# Variants of a 65-residue minibinder against an Actinomycetes histidine kinase

Target, a histidine kinase from Actinomycetes (the sequence may be one domain of it): MNNTPSADIRSLRSIAAALDAQRGKLPDLADPLRPPVLGDIARQITALGQLASGMGHEVFFSDAQEPEAHTPKVLAAYTAAVQPTAEALSALGQVAEQLAFLDRTEHLRVQPDADDAREAAVHVIDEALCKAHTSLRDTADCLRTAATTISPPSVQLRAALSRSPVIPSATAAAPPSPPLAPSTAPARRGR

Starting design, a minibinder: MPSREVLRRIIAILRARGFHNLADRLEQSLDRPNVDDDDLDRIYEQVKPAIRRFQQALEEELARA

Co-folded model of the target and the binder:
């Protein structure tokens, strides 16, 4: 693994994208097309374990090499990301545990104490999925922010300019996007 | 962390199934003034093991039937 800013930026963004991909695969109790399925949860647990291991490897390689000016920020990013990734993994473990309970007790529906225990399981699954979603999103955002922070200044400036909305310097080089409000309601006037 | 409403529902379930002392303590914690999200998370972390114990007791009882 190179200890160059370009290599570290690519790794940070690659891992962030992988975390987002896992977040996008999370089931949704409110969507009948995306129900939680134990086998899918087990596959996500495996994928997250591999990502956590990968982050540990990035810390090891960054720490084992002579530090560059950006190395402390890379180490800080990965060490900050490991714990919430493990929290997402733990949350998926809770989902798997409760799904297994629901599977074992499917034949006991309509018994009052079984219905209560199964309702509690659904609440645990719902909360665990929310926690996994939040942990993965925030972790991926943290890694992307770190990648942006260690980018060369000229690259950061170009990214900021490419995201510009309508710019008052309105040159013929780029037609302005319409203001968020047309000329009859200028965008910032109503503030 | 679950909403206050969800926590009350789970605590009510635990109370109905015989976890009276735990349910009393958890409701007292939930009913304190100025309960924030960290407090709700702390309460929920105590609720989760109780749910597991309820689920385990249910399965053990049904295995005897």
């Amino acid at each position: 693994m190179n200890n160059t800013p370009s290599a570290d930026i690519r790794s940070l963004r690659s891992i962030a994208a992988a975390l987002d991909a896992q977040r996008g695969k999370l089931p949704d109790l409110a969507d009948p097309l995306r129900p939680p399925v134990l086998g899918d949860i087990a596959r996500q647990i495996t994928a997250l374990g591999q990502l956590a291991s990968g982050m540990g490897h990035e810390v090891f390689f960054s720490d084992a090499q002579e530090p560059e000016a950006h190395t402390p920020k890379v180490l800080a990013a990965y060490t900050a990301a490991v714990q919430p990734t493990a929290e997402a993994l733990s949350a998926l473990g809770q989902v798997a545990e409760q799904l297994a309970f629901l599977d074992r007790t499917e034949h006991l529906r309509v018994q009052p104490d079984a219905d209560d225990a199964r309702e509690a399981a659904v609440h645990v699954i719902d909360e665990a999925l929310c926690k996994a979603h939040t942990s993965l999103r925030d972790t991926a955002d943290c890694l992307r922010t770190a990648a942006t922070t260690i980018s060369p200044p000229s690259v950061q400036l170009r990214a900021a300019l490419s995201r510009s909305p309508v710019i008052p310097s309105a040159t013929a080089a780029a037609p302005p996007s319409p203001p968020l409000a047309p000329s009859t309601a200028p965008a910032r006037r109503g503030r | 962390m679950p909403s206050r409403e969800v926590l009350r529902r789970i605590i009510a379930i635990l109370r109905a199934r015989g976890f009276h002392n735990l349910a009393d303590r958890l409701e007292q914690s939930l009913d304190r003034p100025n309960v924030d999200d960290d407090d709700l998370d702390r309460i929920y972390e105590q609720v989760k093991p109780a749910i597991r114990r309820f689920q385990q007791a249910l399965e053990e009882e049904l295995a005897r039937a």

The binder met the target mainly through two of its helices, the first and the third, with its N-terminal loop at one edge. The target's side of the site was also mostly helical. Much of it was acidic: E97, D113, D116, E119 and E127 all lay there. Between and around the acids were smaller or greasier residues, including F101, L108, A114, A117, A120 and V124, along with the polar Q98, the basic R104 and H123.

In the starting model, helix 1 of the binder placed V6 and I10 against target H123, while R9 formed a salt bridge with E119 and R17 formed one with D113. Helix 3 supplied I51, F54 and L58 for the greasy patches, R52 for E97, Q55 for Q98 and F101, and E59 for R104.

Each variant below carried one or more substitutions in the best design so far, and was carried forward only if its predicted binding was stronger. Structures and outcomes alike were computed; no experiment has checked any of them.

**1.** The first variant carried A63→L, near the end of helix 3. Predicted binding was stronger, so L63 was carried forward. Neither the alanine nor the leucine had a steady contact with the target, so the contacts do not explain the gain. Leucine is larger and greasier than alanine, but the model showed no target residue on which that extra bulk acted.

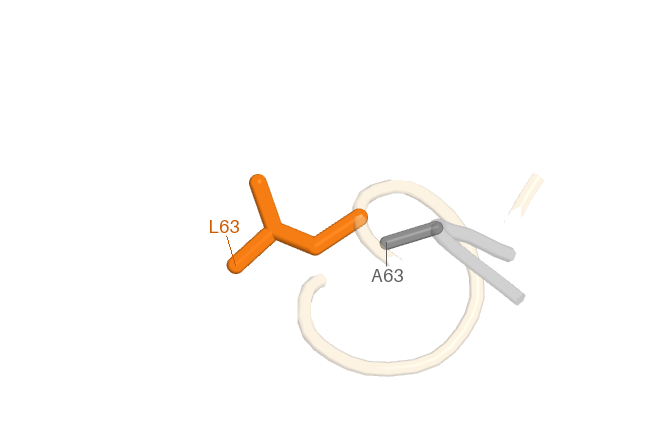
A63→L in close-up, with the old side chain in gray and the new one in orange; no target residue (these are blue in the close-ups) was close enough to be drawn. Here and below, any dashes link polar atoms that lie close in one sampled model; the discussion ignores those that don't recur across predictions.

**2.** R9→E, F54→L and E59→T were made together, and predicted binding was far weaker. In the best design so far, R9 on helix 1 formed a salt bridge with target E119. E9 instead put a negative charge close to that same acid, though it also hydrogen-bonded to H123. On helix 3, L54 kept its contact with A117 but lost those with D113 and D116, and T59 had only faint contact with F101 and R104. Contacts made by R17, K48 and R52 of the binder were lost as well. Repulsion between E9 and E119 probably contributed, but the three substitutions cannot be separated here.

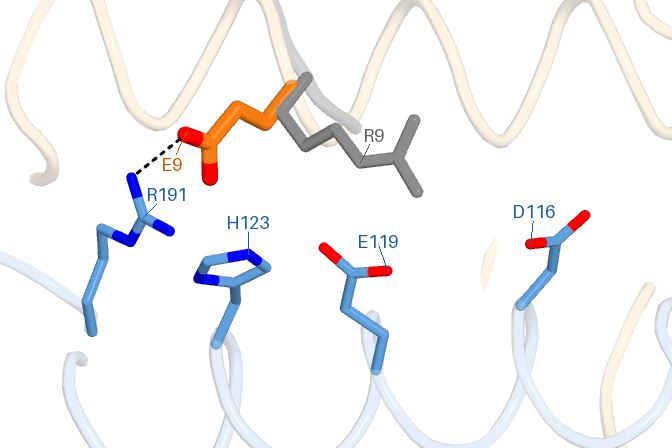
R9→E in close-up, with target residues D116, E119, H123 and R191.

**3.** Next came I10→L, R17→T and R52→M, a set for which predicted binding was far weaker. I10 had rested against target H123. R17, further along helix 1, had formed salt bridges with D113 and D116 and a side-chain hydrogen bond to the backbone of P112. R52 on helix 3 had paired with E97. The variant's complex was not predicted confidently, so its new contacts could not be read. Two of the three substitutions removed a positive charge facing target acids, which may have mattered, but this set alone could not show which change did the harm.

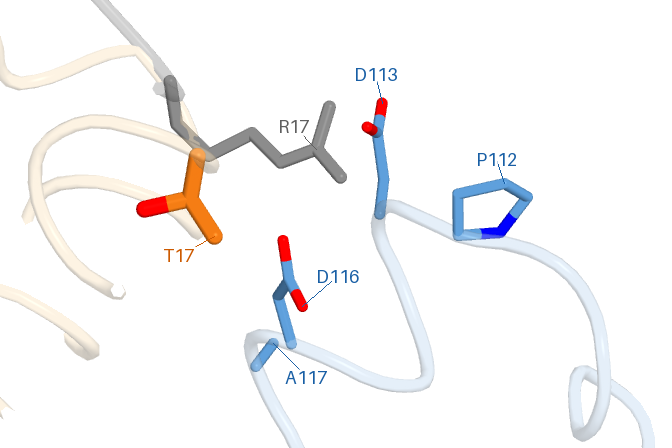
R17→T in close-up, laid onto the earlier design's pose, with target residues P112, D113, D116 and A117.

**4.** I10→L was then made alone in the best design so far. The prediction was stronger binding, and L10 was carried forward. I10 had touched only H123 of the target, whereas L10 reached both H123 and A120. The two side chains are equally greasy and the same size but differ in shape, so the added contact with A120 is a plausible reason for the gain. The result also bears on the previous variant: since L10 was favorable by itself, the loss there more likely came from R17→T, R52→M or the combination.

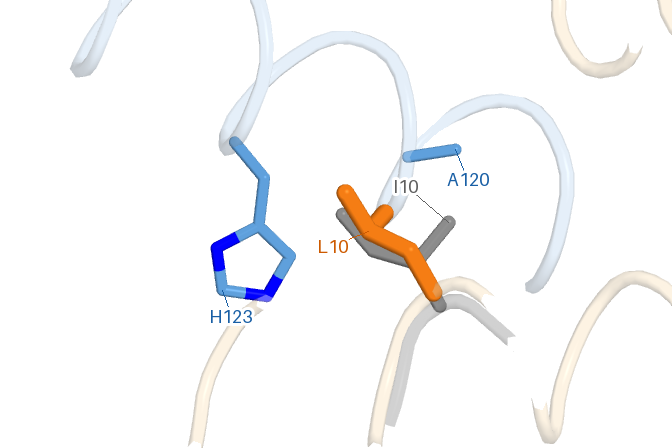
I10→L in close-up, with target residues A120 and H123.

**5.** With Q55→N, in the middle of helix 3, predicted binding was far weaker. Q55 had done three things at once: it hydrogen-bonded to target Q98, its side chain hydrogen-bonded to the backbone of A117, and it lay against F101. N55 kept only the contact with F101. Nearby, F54 of the binder also lost its contact with D116. Asparagine carries the same amide group as glutamine on a shorter side chain, so the likely reason is that it no longer reached both hydrogen-bonding partners.

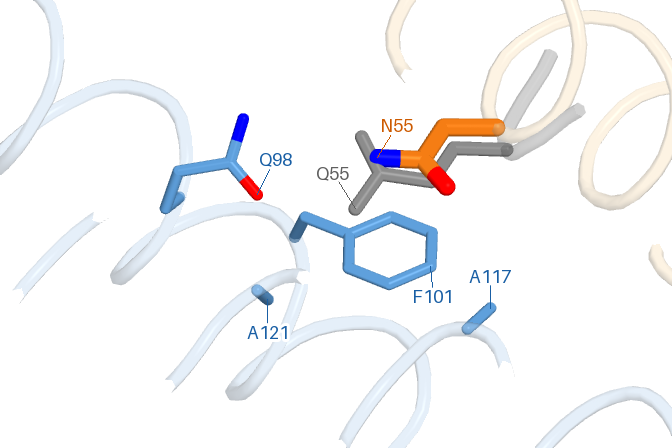
Q55→N in close-up, with target residues Q98, F101, A117 and A121.

**6.** M1→K, at the very start of the N-terminal loop, left predicted binding about the same, so M1 was retained. The contact here was a hydrogen bond from the binder's backbone to target E127, and it was present both before and after. That probably explains the small effect, since the substitution altered a side chain that was not making the contact. The added positive charge formed no salt bridge with E127 in the model.

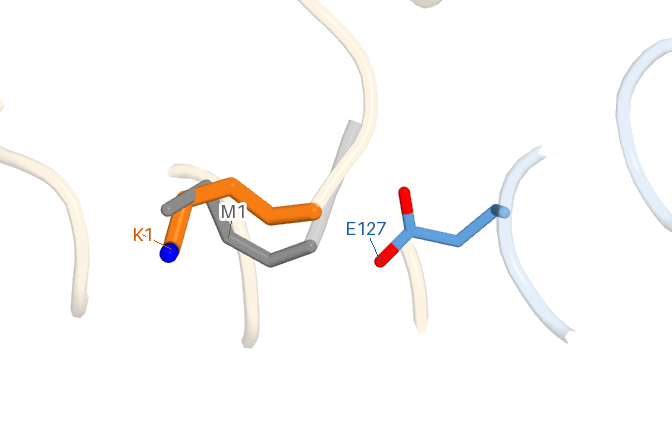
M1→K in close-up, with target residue E127.

**7.** M1→W, R17→G and Q55→Y were introduced as a set, and predicted binding was far weaker. The set touched three separate contact points: the backbone hydrogen bond from M1 to target E127, the salt bridges from R17 to D113 and D116, and the hydrogen bonds from Q55 to Q98 and the backbone of A117. No reliable pose was predicted for the variant, so what replaced them is unknown. Tyrosine is bulkier than glutamine and lacks its amide group, which may have counted against it at position 55, but the set does not isolate that effect.

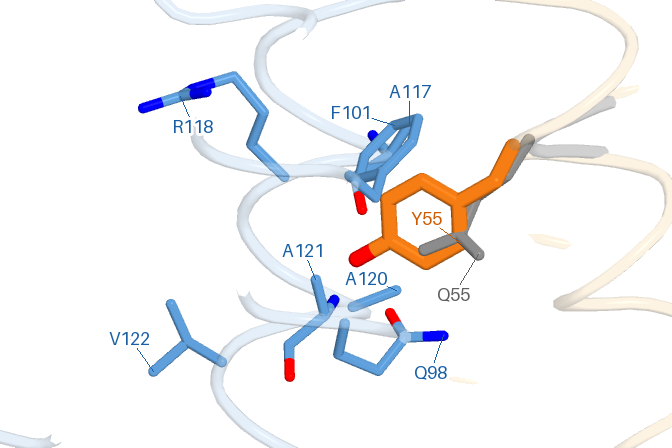
Q55→Y in close-up, laid onto the earlier design's pose, with target residues Q98, F101, A117, R118, A120, A121 and V122.

**8.** E59→T, on helix 3, was tried as a single substitution, and predicted binding was essentially unchanged. E59 had formed a salt bridge with target R104 and lain against F101. T59 lost the charge pairing and the contact with F101 but still touched R104. The salt bridge therefore seems to have added little in this model. This also makes E59→T a less likely source of the large loss in the second variant, although the best design so far had since gained L10.

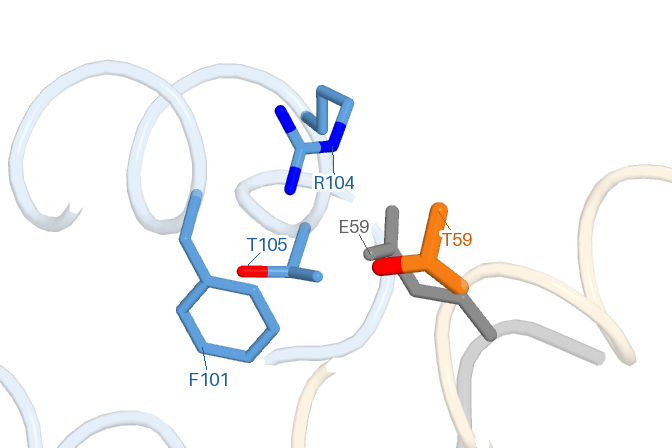
E59→T in close-up, with target residues F101, R104 and T105.

**9.** M1→R brought no real change in predicted binding. As with lysine at this position, the hydrogen bond from the binder's backbone to target E127 remained, and the new side chain added no recorded contact. The same inference fits both variants: the contact belonged to the backbone, so a different side chain made little difference.

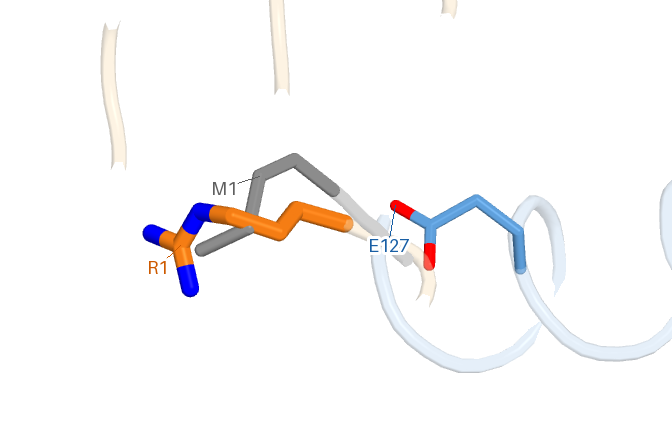
M1→R in close-up, with target residue E127.

**10.** L62→E, close to the end of helix 3, gave predicted binding about equal to that of the best design so far. L62 had made a greasy contact with target L108. E62 gave that up and formed a hydrogen bond to H107 instead. One contact may have roughly made up for the other, which would fit a position at the edge of the site that accepts either a greasy or a polar side chain.

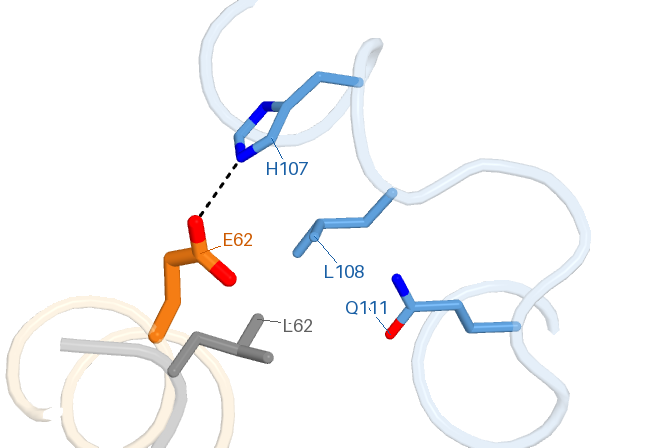
L62→E in close-up, with target residues H107, L108 and Q111.

**11.** For R9→Q, on helix 1, the model predicted weaker binding, a plain loss but not one of the largest. R9 had lain against target E119 and formed a salt bridge with it. Q9 had neither contact and hydrogen-bonded to H123 instead. Glutamine is polar but uncharged, so the loss of charge pairing with an acid is the likely reason. The result supports a role for positive charge at this position, in line with the poor showing of the set that contained R9→E.

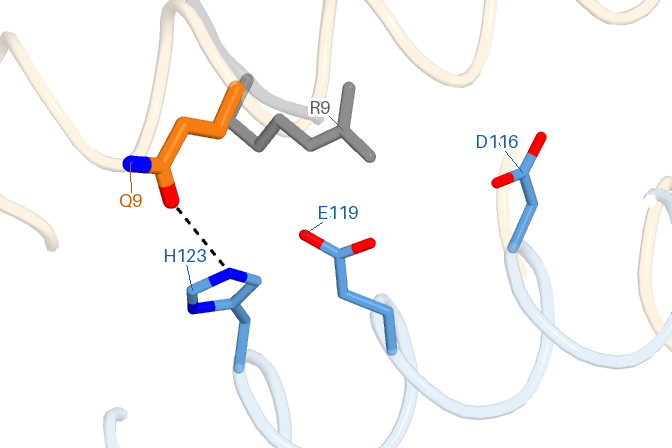
R9→Q in close-up, with target residues D116, E119 and H123.

**12.** L10→Y, at the helix 1 position already changed from isoleucine, made predicted binding far weaker. L10 had rested against target A120 and H123. With tyrosine there, the model no longer settled on a trustworthy complex, so no new contacts could be described. Tyrosine is larger than leucine and carries a polar hydroxyl group. Its size probably suited this spot poorly, whereas both isoleucine and leucine had been accommodated.

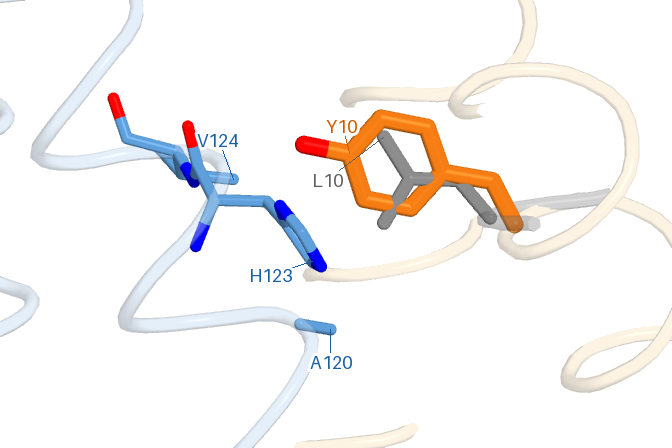
L10→Y in close-up, with target residues A120, H123 and V124.

**13.** V6→S, Q55→F and E59→A were combined, and predicted binding was far weaker. V6 on helix 1 had made a greasy contact with target H123, Q55 had held its hydrogen bonds to Q98 and the backbone of A117, and E59 had paired with R104. The model gave no dependable pose for the variant. Phenylalanine cannot form the side-chain hydrogen bonds that glutamine made, so Q55→F is a reasonable suspect, but V6→S also replaced a greasy side chain with a small polar one, and the two effects cannot be told apart.

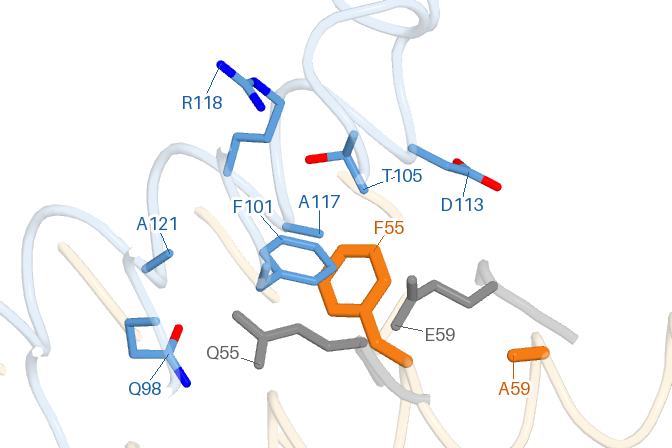
Q55→F and E59→A in close-up, laid onto the earlier design's pose, with target residues Q98, F101, T105, D113, A117, R118 and A121.

**14.** Y44→V, Q55→F and E59→S formed another set, again with far weaker predicted binding. Y44, early in helix 3, had lain against target E127, while Q55 and E59 had the roles already described. Once more the complex could not be modelled with confidence. Q55→F was common to this set and the previous one, which is consistent with a need for hydrogen bonding at position 55, yet neither set tested it alone.

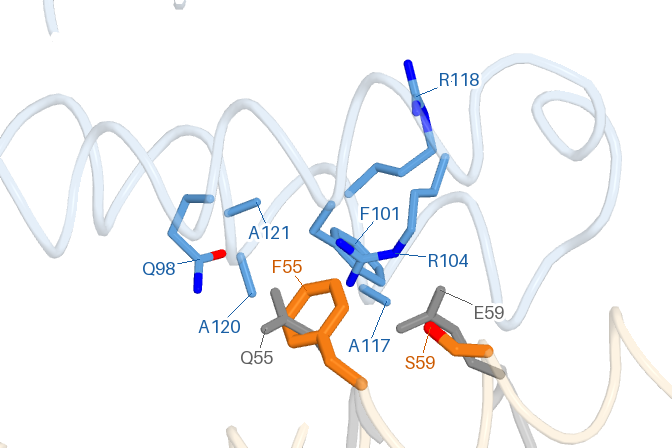
Q55→F and E59→S in close-up, laid onto the earlier design's pose, with target residues Q98, F101, R104, A117, R118, A120 and A121.

**15.** I51→A, on helix 3, was a single substitution, and predicted binding was far weaker. I51 had made a greasy contact with target A120. The model for A51 was too uncertain to show what remained. Alanine is also nonpolar but much smaller, so the likely reason is lost bulk against a target residue that is itself small.

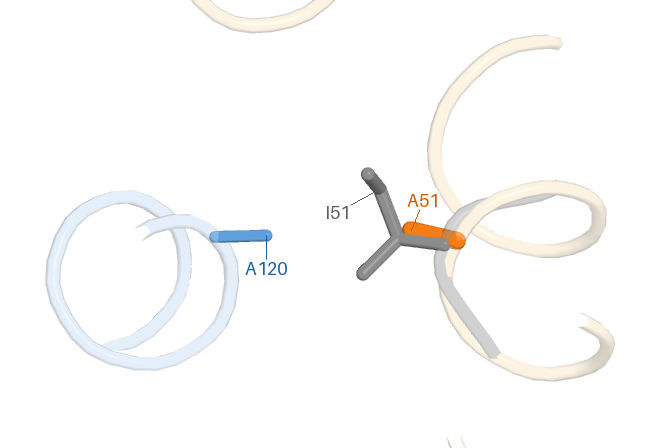
I51→A in close-up, with target residue A120.

**16.** L58→M, one turn or so further along helix 3 than Q55, left predicted binding about where it was. L58 had touched target F101 and A114. M58 kept both and also touched D113 and A117, yet the extra contacts brought no predicted gain. Both side chains are greasy and similar in size, which probably explains why the exchange was tolerated.

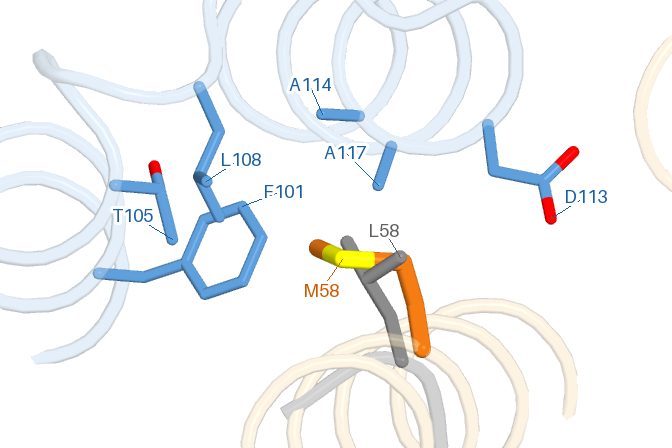
L58→M in close-up, with target residues F101, T105, L108, D113, A114 and A117.

**17.** M1→P, E5→A and R17→N were made together. Predicted binding was stronger, and all three were carried forward. P1 had only slight contact with target E127, in place of the earlier backbone hydrogen bond. Position 5 on helix 1 had no steady target contact before or after. R17 gave up its salt bridges with D113 and D116 and its hydrogen bond to the backbone of P112, while N17 formed a hydrogen bond to D116. On balance the listed contacts became fewer, so they do not explain the gain, and no single substitution can be credited with it.

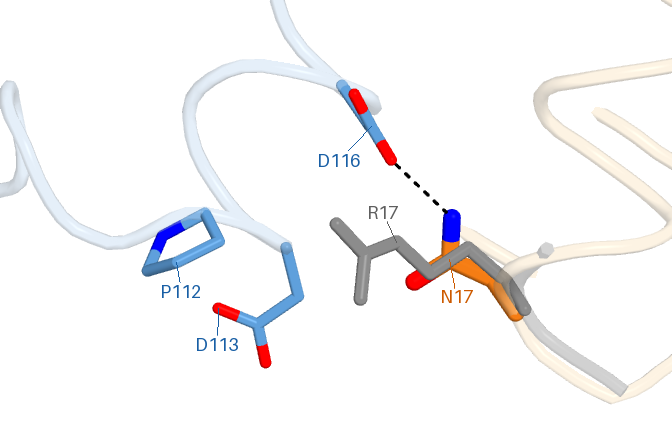
R17→N in close-up, with target residues P112, D113 and D116.

The last variant was the best design overall. It differed from the start by M1→P, E5→A, I10→L, R17→N and A63→L, and its predicted binding was far stronger than that of the starting design.

Final design: PPSRAVLRRLIAILRANGFHNLADRLEQSLDRPNVDDDDLDRIYEQVKPAIRRFQQALEEELLRA

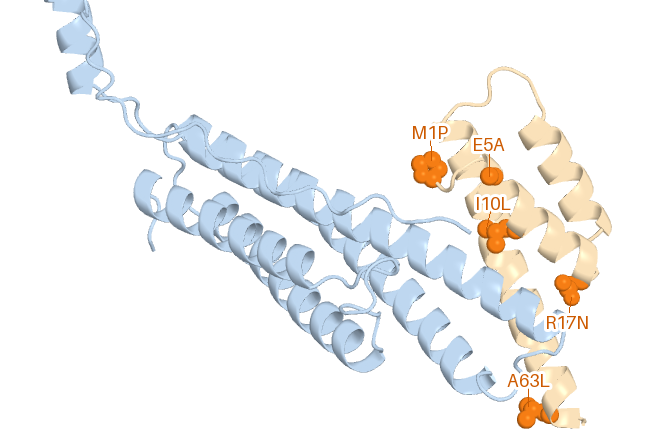
The whole final complex, with the target in pale blue, the binder in pale orange, and the side chains that differ from the start shown as orange spheres.

**What this target wants from a binder**

The clearest lessons come from substitutions made alone. At position 55, the predictions favored glutamine, which could hydrogen-bond to both target Q98 and the backbone of A117; the shorter asparagine was much worse, and tyrosine and phenylalanine appeared only in sets that lost. At position 51, they favored a bulky greasy side chain against A120, not alanine. At position 10, leucine beside A120 and H123 was preferred to isoleucine, and tyrosine was best avoided. At position 9, a positive charge facing E119 was favored over neutral glutamine, and an acid there looked unwise, though it was tried only in a set.

Other positions were more forgiving. Lysine or arginine at position 1, threonine at 59, glutamate at 62 and methionine at 58 all changed little. Leucine at 63 helped for reasons the contacts did not reveal.

Some questions stayed open. Position 17 accepted asparagine within a favorable set, while threonine and glycine appeared only in losing ones, so its own preference is unclear. V6, Y44, R52 and F54 all touched the target but were changed only in losing sets, so keeping them is the cautious choice. Overall, the predictions favored a binder that matches this acidic, helical surface with a well-placed positive charge, fills the small greasy patches around A120 with leucine or isoleucine, and preserves the glutamine at the center of helix 3.